Designing a nanobody against a thioesterase domain-containing protein

A leucine on one strand of the target, a thioesterase domain-containing protein, offered the starting nanobody two things at once: a nonpolar side chain to pack against and a backbone to pair with. All structures and binding outcomes described here were computed, not measured.

Target sequence: MVSGKILKDTLMETLGIEIVELEEDRVVATMPVMGATRQPFGRLHGGASVALAETVASVGTYNLIDRDHQQAVGLEINANHLRGISEGLVRAVAVPLHKGRRTMVWDIKISDDEERLICVSRCTVAIIDLK

Starting nanobody: EVQLVESGGGLVQPGGSLTLSCAASGSRSTPLYMAWYRQAPGKKRELVAEINFFGGTDYMDSVKGRFTISRDNAKNSVYLQMNSLRAEDTAVYYCAADLVYSRERRYDHWGQGTLVTVSS

Numbering runs sequentially along each chain and follows no antibody scheme. The leucine, target L22, met binder T30 and L32 from CDR1, the first binding loop, and F53 from CDR2. Binder Y33, E50 and N52 gathered around target I6, while V100 of CDR3 rested on target V20. Every change was made in the binder, and each mutant was built on the best design so far, called the working design.

Mutant 1. N52V+V100E+Y101W altered CDR2 and CDR3, where N52 touched target I6, V100 lay on target V20, and Y101 grazed target E18 and I19. The combination was predicted to be unfavorable to binding. No reliable pose emerged, so any explanation is tentative, but a charge beside nonpolar target V20 may have been costly.

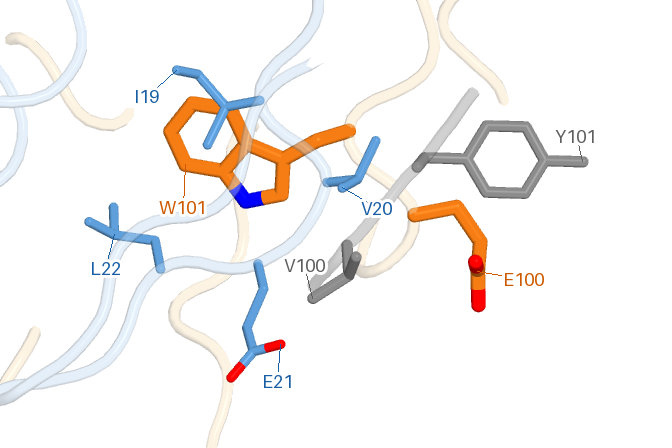
Y101W and V100E near target I19, V20, E21 and L22, with old side chains gray, new ones orange and target residues blue. Each close-up shows one of several predicted models, with close polar atoms joined by dashes; the text counts only contacts that most of the models share.

Mutant 2. R28K+Y33F made conservative changes in CDR1, where R28 brushed target E23 and Y33 leaned on target I6. This mutant was predicted to associate far more readily than the start and became the working design. K28 settled against target E23, F33 covered target K5 and I6, and binder Y101 gained a hydrogen bond to the backbone of target L7. Removing the hydroxyl may have suited the nonpolar surface, although neither change was tested alone.

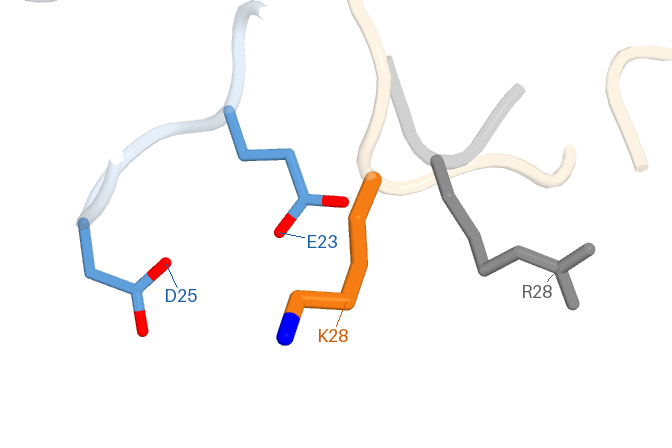
R28K beside target E23 and D25.

Mutant 3. F33Y+R106S restored the hydroxyl to the ring lying on target K5 and I6, and shortened a CDR3 arginine with no lasting contact. The swap left a much weaker predicted binder. Y33 only skimmed target I6 and L7, and S106 found no steady partner, which suggests that the hydroxyl disturbed the ring's fit.

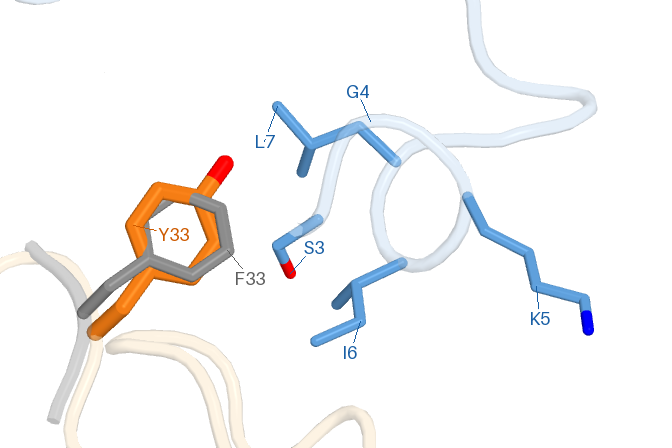
F33Y beside the target stretch from S3 to L7.

Mutant 4. S29K+F33Y+Y101L replaced a CDR1 serine grazing target L22 and E23, the ring on target K5 and I6, and the tyrosine contacting target I6, L7, M12 and I19. Binding was expected to be poorer. The pose shifted: K29 formed salt bridges with target E21 and E23, Y33 kept target I6, and the backbone pairing of position 101 moved from target I19 to V20. The salt bridges apparently could not repay the lost aromatic packing.

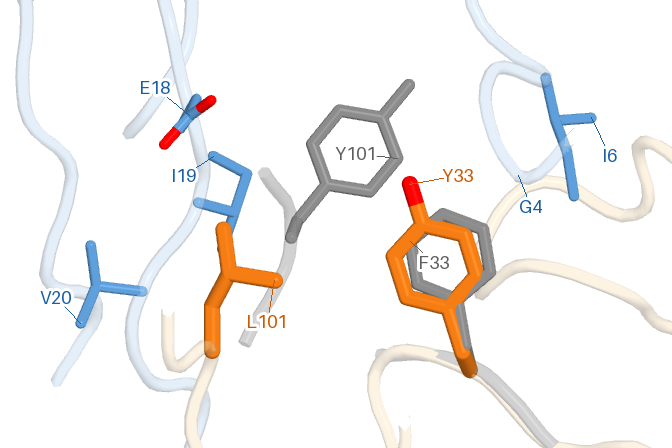
Y101L and F33Y near target I6, E18, I19 and V20, with the old binder laid onto the new pose.

Mutant 5. Y101L+R103S changed that same tyrosine and a CDR3 arginine that touched target I6 and formed a salt bridge with target E13. In the model, the pair seemed strongly unfavorable. L101 retained backbone pairing with target I19 but lost target M12 and the hydrogen bond to target L7, while S103 scarcely reached target E18. Shortening either side chain could have loosened the loop's hold.

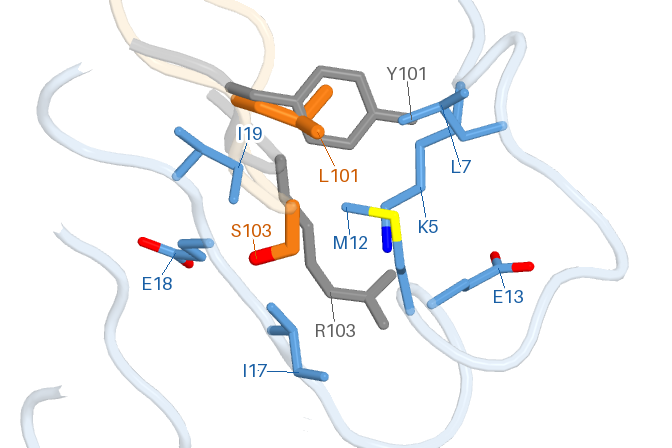
Y101L and R103S near target L7, M12, E13 and I19.

Mutant 6. L32D+R105K exchanged the leucine resting on target I19 and L22 and a CDR3 arginine lying against target G4. The mutant was predicted to associate far less readily than the working design. It could not be placed with confidence. Burying aspartate between two nonpolar side chains was the likelier problem, since a charge is costly to remove from water.

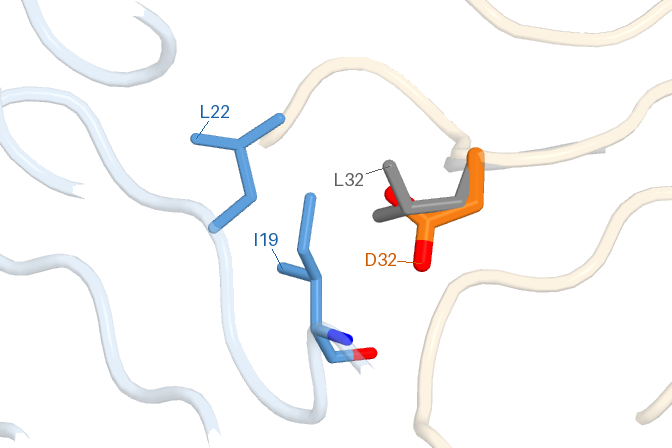
L32D near target I19 and L22, laid onto the working design's pose.

Mutant 7. K28F+S29L+Y59D replaced two CDR1 residues beside target E23 and a CDR2 tyrosine without a steady contact. Swapping these in gave a much weaker computed binder. With no dependable pose, contacts could not explain the result, though greasy side chains may have suited this acidic edge poorly.

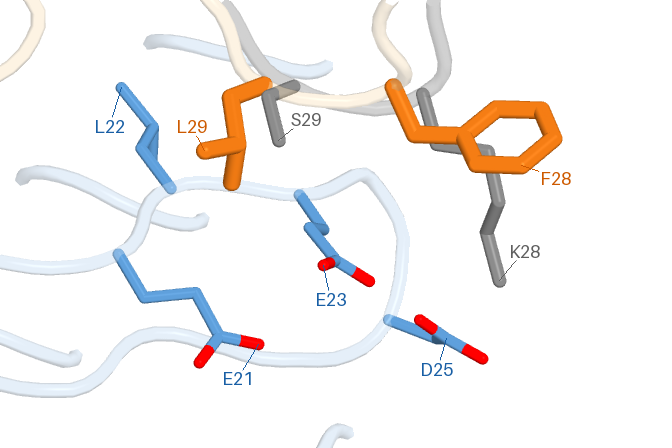
S29L and K28F near target E21, L22, E23 and D25.

Mutant 8. T30V+Y59V+V100M involved all three loops. T30 had paired with the backbone of target L22 and hydrogen-bonded to target N63, Y59 had no regular partner, and V100 touched target V20. Predicted binding was far poorer. V30 lost both hydrogen bonds, whereas M100 kept its contact and binder V59 brushed target M1. Valine resembles threonine in shape but lacks its hydroxyl, so the loss of a polar anchor was a plausible cause.

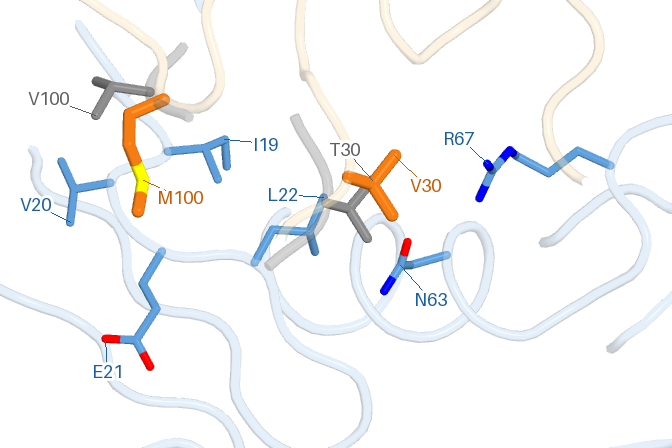
T30V and V100M near target V20, L22, N63 and R67.

Mutant 9. F53L+S102N changed the CDR2 ring nestled among target L22, Y62, N63 and R67, and a CDR3 serine on target E18. The pair was modelled as highly unfavorable. N102 preserved the serine's contact, but L53 made only glancing ones. Leucine was probably too small to fill the space occupied by the broad, flat ring.

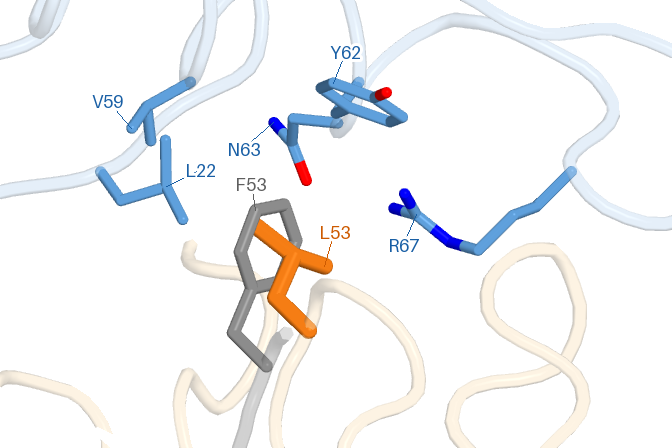
F53L among target L22, V59, Y62, N63 and R67.

Mutant 10. T30M+Y59M+Y101D replaced the threonine bonded to target L22 and N63, the unengaged Y59, and the tyrosine against target I6, M12 and I19. This mutant was expected to associate much less readily. No trustworthy pose was found. Losing the threonine hydroxyl and bringing a charge to a nonpolar patch could both have contributed.

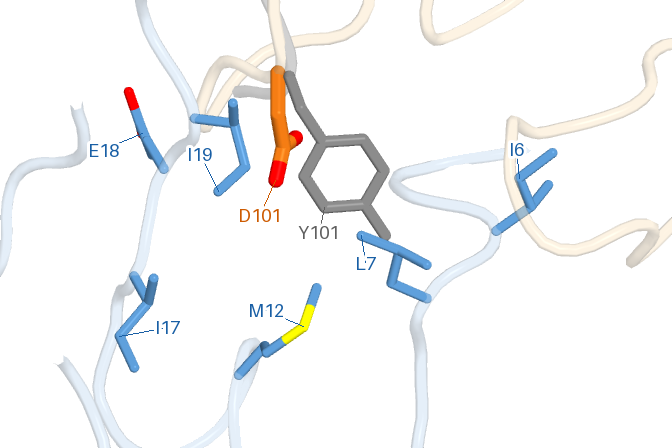
Y101D near target I6, L7, M12 and I19.

Mutant 11. V100T+Y101L+R106S altered the valine on target V20, the tyrosine reaching target M12 and I19, and the unengaged R106. These changes left a far weaker predicted binder. T100 still met target V20, L101 touched target L7 and I19, and S106 made a backbone hydrogen bond to target K5. However, binder T30 came away from target L22, suggesting that changes in CDR3 could unsettle CDR1 as well.

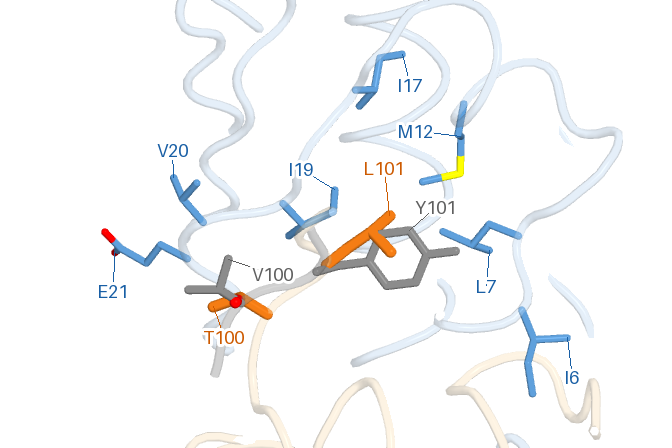
Y101L and V100T near target L7, M12, I19 and V20.

Mutant 12. K28R+D98S+R106S returned arginine to the position touching target E23 and removed two CDR3 charges that lacked steady contacts. Binding was predicted to be better, and this became the working design. R28 still lay on target E23, and neither serine engaged the target. Elsewhere, binder N52 regained target I6 and framework N73 added a hydrogen bond to target D68. The changed residues' own contacts did not explain the gain, which may have come from loop shape.

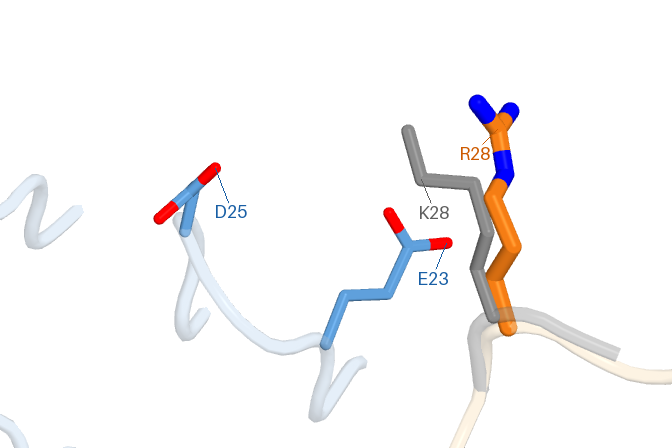
K28R beside target E23 and D25.

Mutant 13. F33R+E50L replaced the ring now on target I6 and L7 and a CDR2 glutamate also touching target I6. In the working design, the pair was computed to be very unfavorable. Both new side chains reached target I6, but R33 no longer covered target L7. As with tyrosine, a more polar residue at position 33 seemed a poor match, although E50L may have shared the blame.

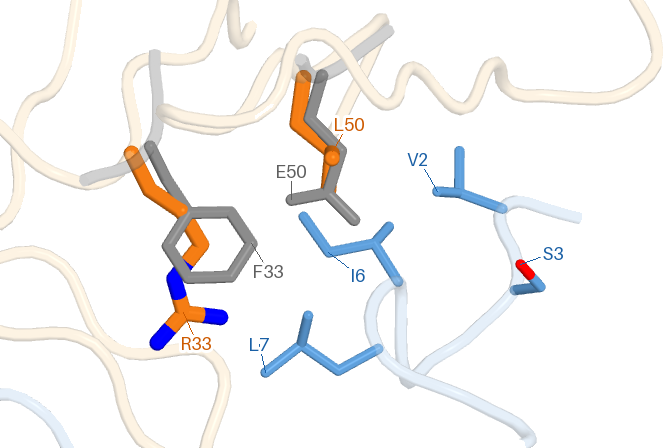
E50L and F33R near target V2, S3, I6 and L7.

Mutant 14. R103G+R105Y removed two CDR3 arginines, the first touching target L7 and pairing with target E13, the second resting on target V2. The mutant was predicted to associate less readily. Y105 spread across target V2 and L7, but glycine could form no salt bridge, and binder F54 lost target M12. The added packing probably compensated only in part.

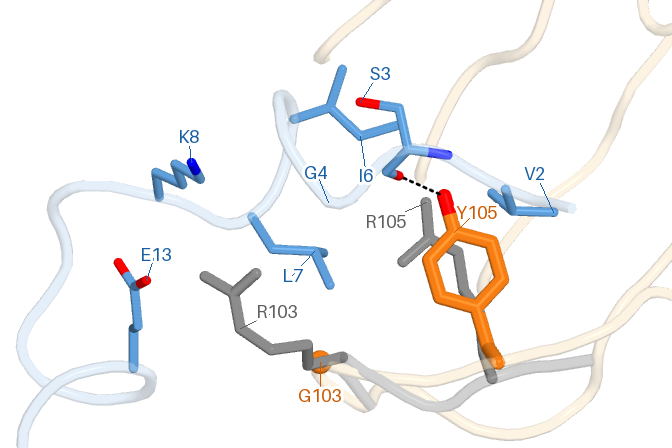
R105Y and R103G near target V2, L7 and E13.

Mutant 15. F54Y+R103Y changed a CDR2 ring lying on target M12 and V59, along with the arginine paired with target E13. The two tyrosines left a much weaker binder in the model. Y54 moved to target L7 and Y62, Y103 hardly reached target E13, and binder T30 lost its bonds to target L22 and N63. Either the missing salt bridge or the displaced ring could have been responsible.

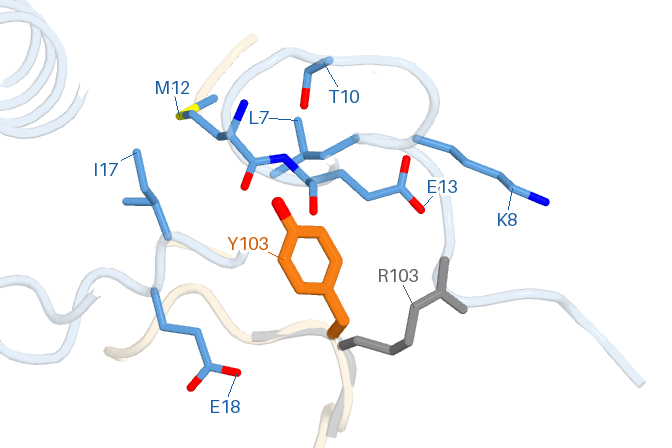
R103Y near target L7, M12, E13 and E18.

Mutant 16. F53S+Y101G removed one ring set among target L22, V59, Y62, N63 and R67, and another against target L7, M12 and I19. Binding was expected to be far poorer. No convincing pose remained, presumably because two large packing surfaces had gone at once.

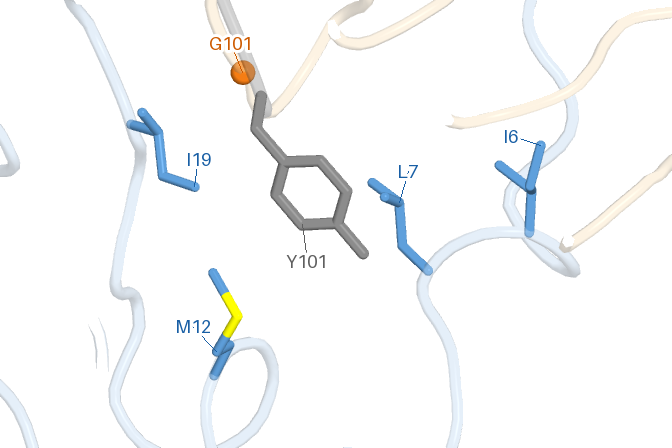
Y101G near target I6, L7, M12 and I19, laid onto the working design's pose.

Mutant 17. N52L+L99D+Y101W replaced an asparagine bonded to the backbone of target I6, a CDR3 leucine grazing target I19 and V20, and the tyrosine on target L7, M12 and I19. The set was predicted to be strongly unfavorable. Its pose was uncertain, leaving a lost hydrogen bond, a misplaced charge and an oversized ring all as possible causes.

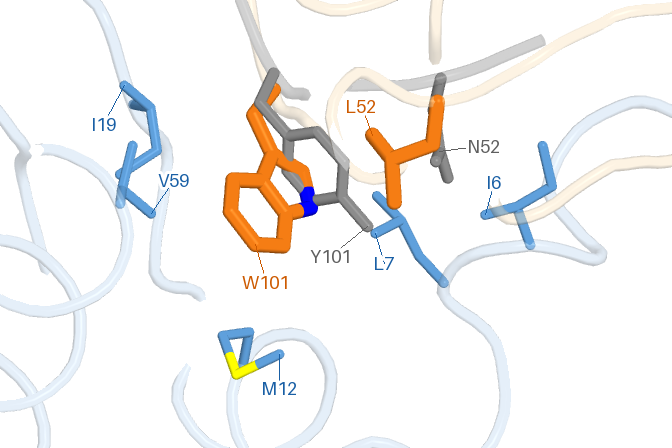
Y101W and N52L near target I6, L7, M12, I19 and V59.

The best design overall was mutant 12, which carried Y33F+D98S+R106S relative to the start, position 28 having returned to arginine. It was predicted to bind far better than the starting nanobody, with a confidently modelled interface.

Final nanobody: EVQLVESGGGLVQPGGSLTLSCAASGSRSTPLFMAWYRQAPGKKRELVAEINFFGGTDYMDSVKGRFTISRDNAKNSVYLQMNSLRAEDTAVYYCAASLVYSRERSYDHWGQGTLVTVSS

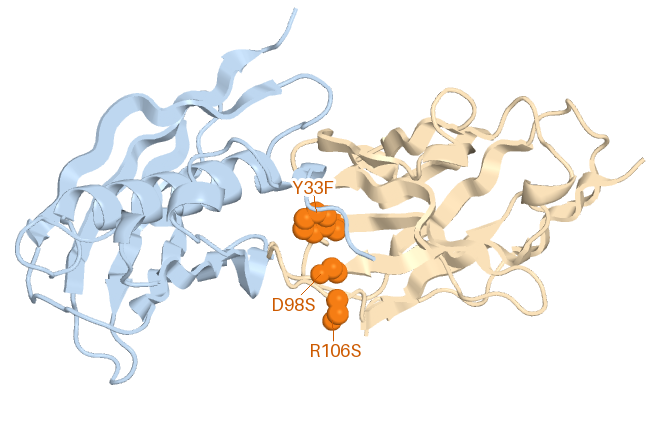
The final complex, with the target pale blue, the binder pale orange and the side chains changed by Y33F+D98S+R106S as orange spheres.

The predictions favored a binder that covered the target's nonpolar surface with closely fitting side chains: leucine at 32 against target I19 and L22, phenylalanine at 33 on target I6 and L7, phenylalanine at 53 between target L22 and the helix bearing Y62, and phenylalanine at 54 on target M12 and V59. At 101 they favored tyrosine, which spanned target L7, M12 and I19. Around this core they favored specific polar partners, with binder T30 bonded to target L22 and N63, N52 to the backbone of target I6, and R103 to target E13. Serines at 98 and 106 accompanied a gain without steadily touching the target.

Because changes always came in groups, these preferences remain inferences. With that caution, the predictions argued against charge at binder positions 32, 33 and 99 through 101, hydroxyls on the rings at 33 and 54, smaller side chains at 53 and 101, tryptophan at 101, and giving up the polar anchors at 30, 52 and 103.